# Fitting a minibinder to a glycine-rich helix of YfcL

A bulky tyrosine stands directly after a pair of glycines on one helix of YfcL, a protein from Gammaproteobacteria. The surface around it was the target for a 72-residue helical minibinder. All structures and binding effects described here came from a structure prediction model, not from laboratory measurements.

Target sequence: MNMIQQYEEKLSCLIDQMVETASDDELFAGGYLRGHISLSAAECELNGIASIDVMKEAVDTSIAQAQSELTPADQLIVKDMWQQLQSRTSV

Starting binder: PSPAERAKKRIEELVDKLKSEEVKEELKDNLKEADELVKEFNKSEDELEKLDLNEQLFKIARFVFKVVIANN

This is the structural model for those sequences.
């Protein structure tokens, strides 16, 4: 399992753990973020990228390009969860 | 509103941006699928199942978003 796949798996496991507390905001943001994380990981692998920092930037870009799908309040919830996920998966 | 209802509302808002009634009609099955996913979400007592259902709703939203971009 390459570095991108390992990081994607870490993020997915953490999202699963966070939603076990049954917060509606966590379910909303978790479902949204899993899609963007999966797309960004696949894009990194397709382009031969193995850098976790580049993958994080790809997720940031993916969210920014799609944020018009969300209300401003929901954008904040998503961004806050993404920051927590990155903080909790730092080495 | 539930997380699934919030996601479905985004899908409906995206469809409403389309000018063509023909393209809107082409998306009616996607809207029906979204409605069924919301019903399943609301019945579920399993948080991991709810997470998966909400993720499926956002897959529909992204597809509809691509249709909107292509037709507007």

Each mutant was built from, and compared with, the best design up to that point, called the reference. All swaps were in the binder.

## The third helix and the edges of the site

With F58L+R62S, both in the binder's third helix, predicted binding was reduced. The swaps removed an aromatic ring and a positive charge, but neither the start nor this mutant could be placed reliably on the target, so contacts could not explain the difference.

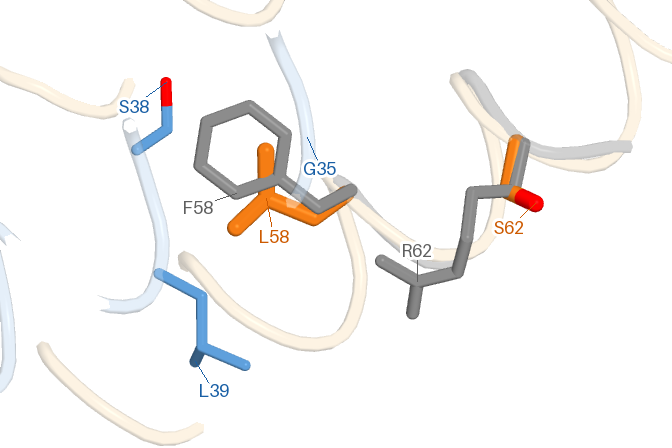
F58L+R62S near target G35, S38 and L39, with the old binder laid onto the new pose; old side chains are gray, new ones orange and target residues blue. Here and below, any dashes link polar atoms that lie close in one sampled model; the text follows the consensus of the predictions, so the two can differ.

K17R+E47K greatly improved the modelled interface and became the reference. In the third helix, the new K47 rested against target V19 and L27 and hydrogen-bonded to the backbone of target A22. Binder R17, in the first helix, made no consistent contact at this stage. Trading glutamate for lysine plausibly suited this acidic stretch of the target, although neither swap was tested alone.

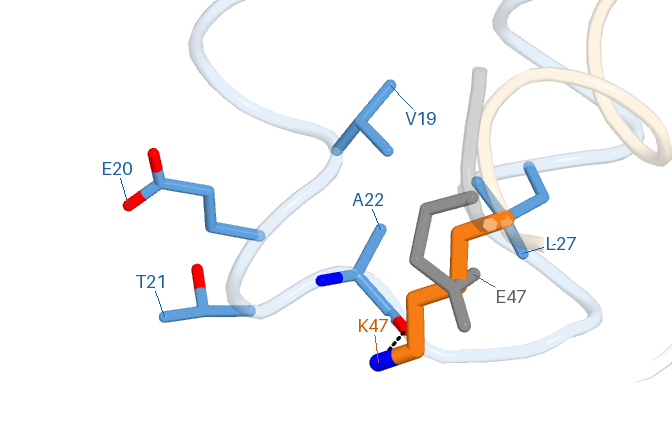
E47K beside target V19, E20, T21, A22 and L27.

F65R sharply reduced predicted binding. Late in the binder's third helix, F65 had lain against target S68 and E69, and with arginine there the model found no dependable pose. A positive charge might seem a natural partner for that glutamate, but the flat, nonpolar ring apparently served better.

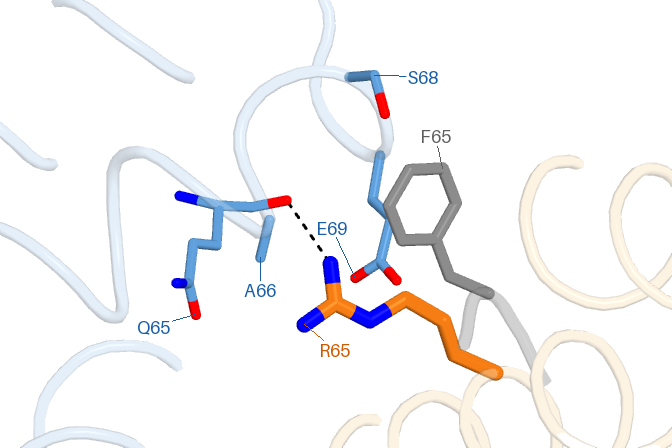
F65R with target Q65, A66, S68 and E69.

R10M+R62I was expected to enhance affinity and was carried forward. Binder R62 had touched target A66 and formed a salt bridge with E69, whereas isoleucine sat against target G35, H36 and L39. In the first helix, M10 kept the contact with target E69 but gave up R10's contact with L70 and its hydrogen bond to the S68 backbone.

Contacts shifted elsewhere too. Binder P3, R6 and L14 picked up target L27, F28 and E69, respectively, while binder A7, F41 and K47 let go of target F28, D24 and L27. A compact hydrophobic residue may have let the third helix settle near the glycines, but the gain belonged to the pair.

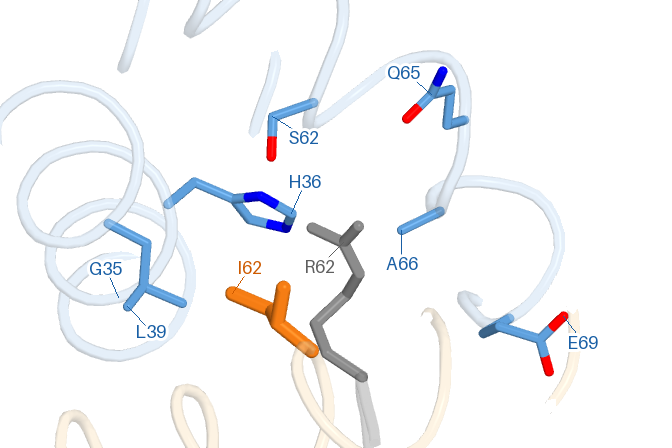
R62I among target G35, H36, L39, A66 and E69.

## Around target L27 and F28

The modelled interface deteriorated badly with K50I+L51Y. In the third helix, K50 had only grazed target L27, while L51 had nestled among target I15, D16, V19, G30 and R34. The mutant had no reliable placement, perhaps because tyrosine was too large for the leucine's pocket.

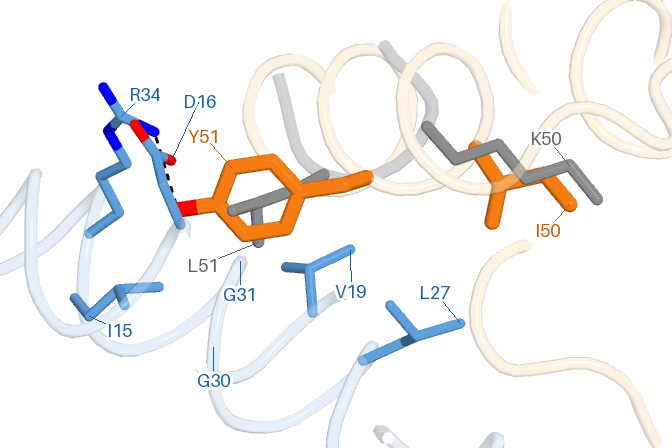
K50I+L51Y with target I15, D16, V19, L27, G30 and R34.

F41M+F58L brought a large drop in predicted binding. F41, in the binder's second helix, had leaned on target L27, and methionine found no lasting partner. Binder F58 had covered target F28, G31 and Y32, whereas leucine met Y32, G35 and H36. Binder L48 gained a contact with target V19 and binder N54 a hydrogen bond to the target's L27 backbone, while binder P3 lost touch with L27. The new contacts apparently could not make up for two missing rings.

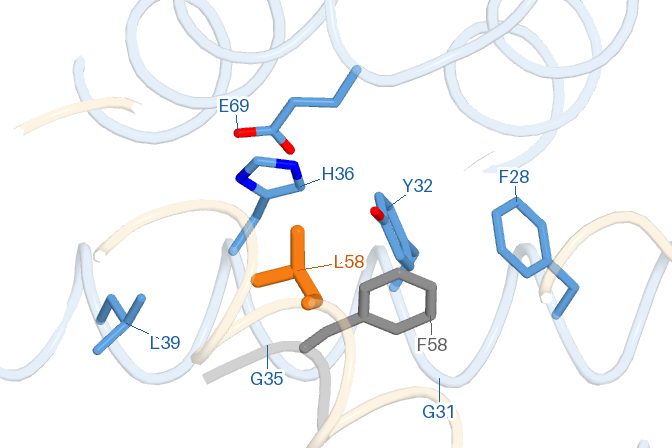
F58L against target F28, G31, Y32, G35 and H36.

R6E+F65S was expected to reduce affinity. From the first helix, R6 had formed salt bridges with target D25 and D74. Glutamate still touched target F28 but put a negative charge near D74. Serine kept none of binder F65's contacts with target Q65, A66 and E69, and binder I62 slipped off target G35. Both repulsion and lost packing probably contributed.

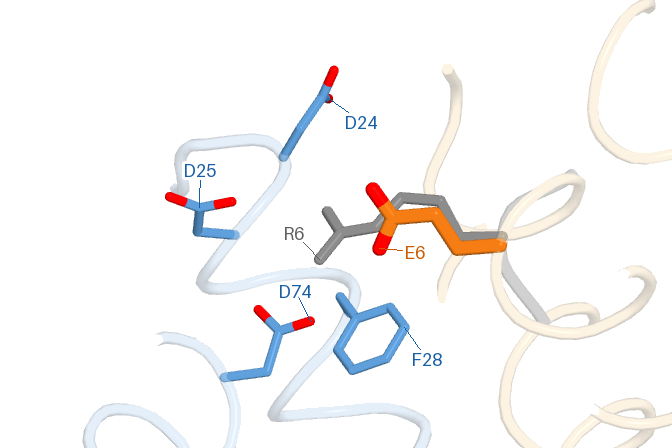
R6E near target D24, D25, F28 and D74.

## Along the target helix from G31 to L39

N54Q+K59Y improved predicted binding, and this third-helix mutant became the reference. Binder N54 had touched target L27, while the longer glutamine reached F28 and G31. At binder position 59, tyrosine preserved lysine's hydrogen bond to target S38 and its contact with L39, and added packing against G35 and S38.

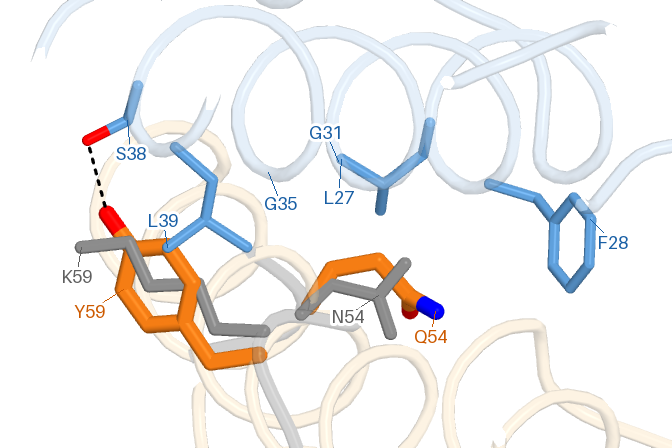
N54Q+K59Y alongside target L27, F28, G31, G35, S38 and L39.

Y59K improved the modelled interface further and was kept. The restored lysine hydrogen-bonded to target S38 and lay against L39, and the contacts alone did not explain why it beat the more extensively packed tyrosine. The reversal did isolate N54Q as the helpful half of the preceding pair, possibly because glutamine's extra length covered the surface left open by target G31.

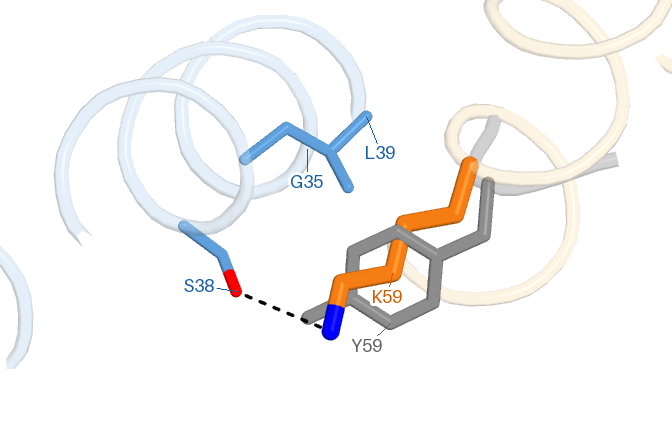
Y59K beside target G35, S38 and L39.

## The target's I15 pocket and nearby charges

With P3M+L51W, predicted binding fell steeply. P3, at the start of the binder's first helix, had touched target D24, L27 and F28, and binder L51 had filled the pocket lined by target I15, V19 and L27. No trustworthy pose remained. Tryptophan may have overfilled the pocket, though losing the proline could also have mattered.

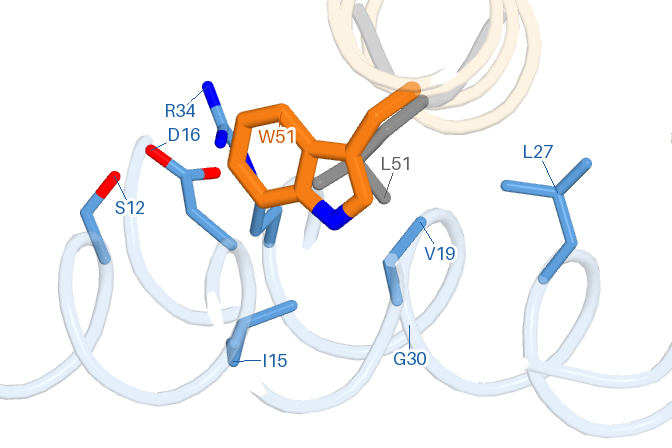
L51W laid onto the earlier design's pose, among target I15, D16, V19, L27, G30 and R34.

R6K+I62T was expected to reduce affinity greatly, and the model could no longer dock the binder with confidence. Lysine kept the charge but lacked arginine's broad guanidinium group, which may have been needed to span target D25 and D74. Threonine kept isoleucine's branching but offered less nonpolar surface to target G35, H36 and L39. Either change could have been responsible.

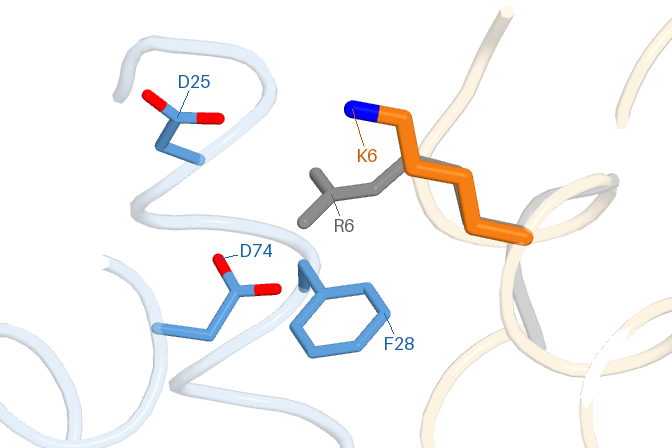
R6K laid onto the earlier design's pose, with target D25, F28 and D74.

E55Y+I62H made the modelled interface deteriorate severely. In the third helix, E55 had formed a salt bridge with target R34, whereas tyrosine lay along R34, G35 and S38 and hydrogen-bonded to S38. Binder H62 kept target G35 and H36 but exchanged L39 for Y32, bonding to its backbone. Meanwhile, binder L51 lost target R34, and binder K59 lost both S38 and L39. The added hydrogen bonds seemed a poor trade for a charge pair and the neighboring contacts.

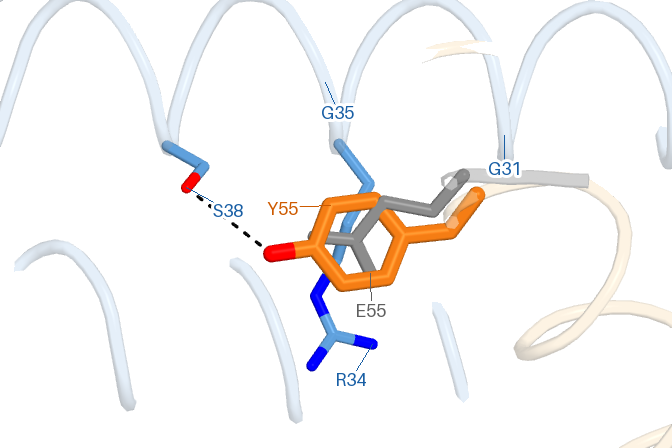
E55Y facing target G31, R34, G35 and S38.

## Over the target's G30 and G31

Predicted binding was much reduced by L51I+F58Y, which left the binder without a settled pose. Isoleucine branches closer to the backbone than leucine and may have fitted the pocket beside target G30 poorly. Tyrosine added a hydroxyl to the ring that had covered target F28, G31 and Y32, where a buried polar group might have lacked a partner.

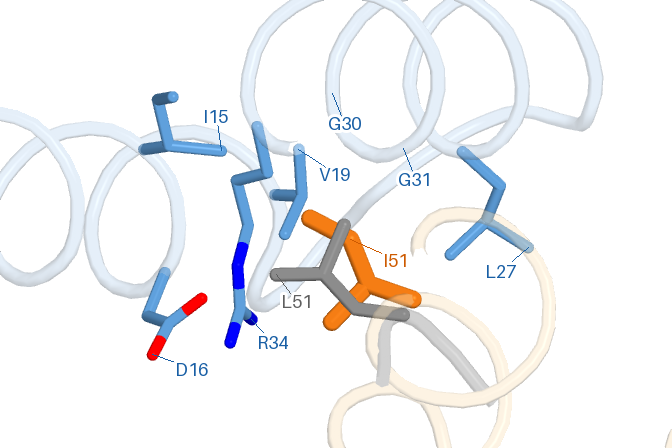
L51I among target I15, V19, L27, G30, G31 and R34.

F58Y+K59A likewise cut predicted binding heavily and gave no convincing placement. Alanine could not supply binder K59's hydrogen bond to target S38, and it offered little surface to L39. The extra hydroxyl at binder position 58 was again a possible cause.

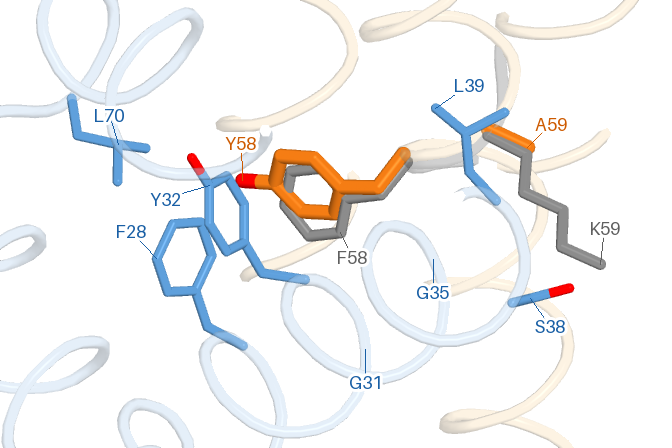
F58Y+K59A with target F28, G31, Y32, S38 and L39.

For E55Y+F58Y, the expected loss of affinity was large, and the pose was again uncertain. This mutant removed the charge that had paired with target R34. Every mutant containing F58Y fared badly, which suggested that the surface over target G31 preferred a plain phenyl ring, but that swap never appeared alone.

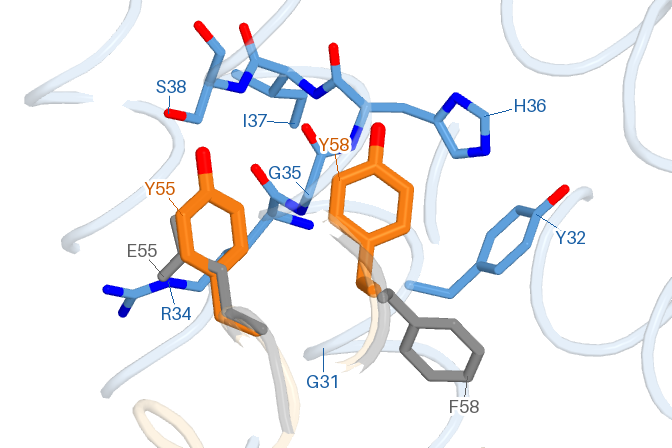
E55Y+F58Y laid onto the earlier design's pose, near target G31, Y32, R34, G35 and S38.

P3G+L51K strongly reduced predicted binding, and no reliable complex emerged. Glycine removed the proline ring that had met target D24, L27 and F28. Lysine put a charge where leucine had sat among target I15, V19 and L27, close to the positive R34, which was probably unfavorable despite nearby D16.

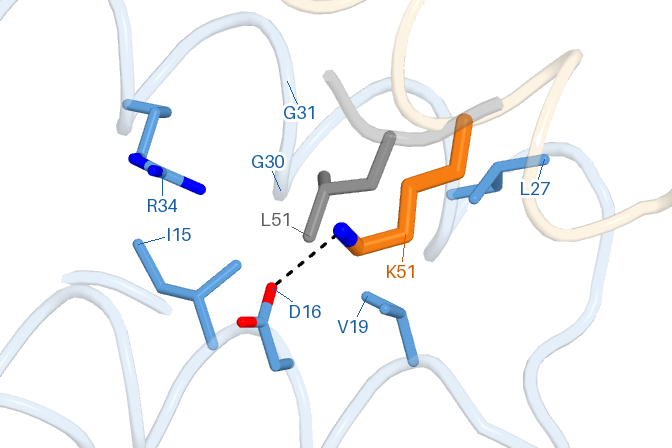
L51K surrounded by target I15, D16, V19, L27, G30 and R34.

## The interface as a whole

The best design overall was the reference left by Y59K. It differed from the start by R10M+K17R+E47K+N54Q+R62I, had a confidently modelled interface and showed greatly improved predicted binding.

Final binder: PSPAERAKKMIEELVDRLKSEEVKEELKDNLKEADELVKEFNKSEDKLEKLDLQEQLFKIAIFVFKVVIANN

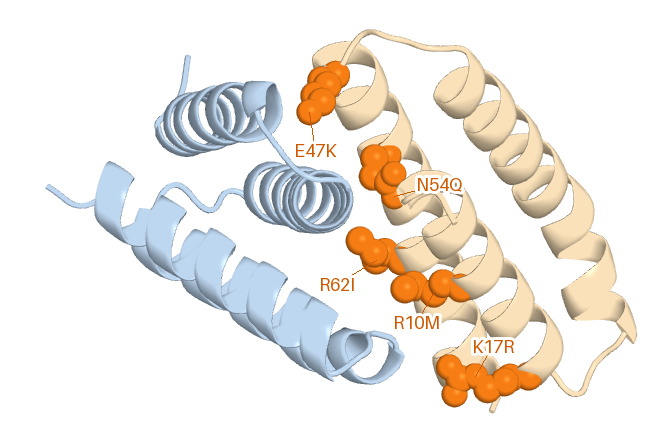
The whole final complex, with the target pale blue, the binder pale orange and side chains that differ from the start as orange spheres.

The predictions favored a binder helix that laid closely fitted nonpolar side chains along the target's glycines. That meant leucine at binder position 51 for the pocket by target I15, V19 and G30, phenylalanine at 58 over target G31 and Y32, and isoleucine at 62 against target G35 and L39. Glutamine at 54 and phenylalanine at 65 extended this row, while binder P3 and F41 met target L27 and binder M10 met target E69.

Around that core, the model preferred complementary polar groups. Binder R6 paired with target D25 and D74, binder E55 with target R34, and binder R17 and K66 with target E69 and E43, respectively. Binder lysines 47 and 59 hydrogen-bonded to the target's A22 backbone and to S38.

Most of the evidence came from paired swaps, but the predictions argued against bulky, charged or differently branched residues at binder position 51, leucine or tyrosine at 58, polar residues at 62 and 65, and replacing R6 or E55.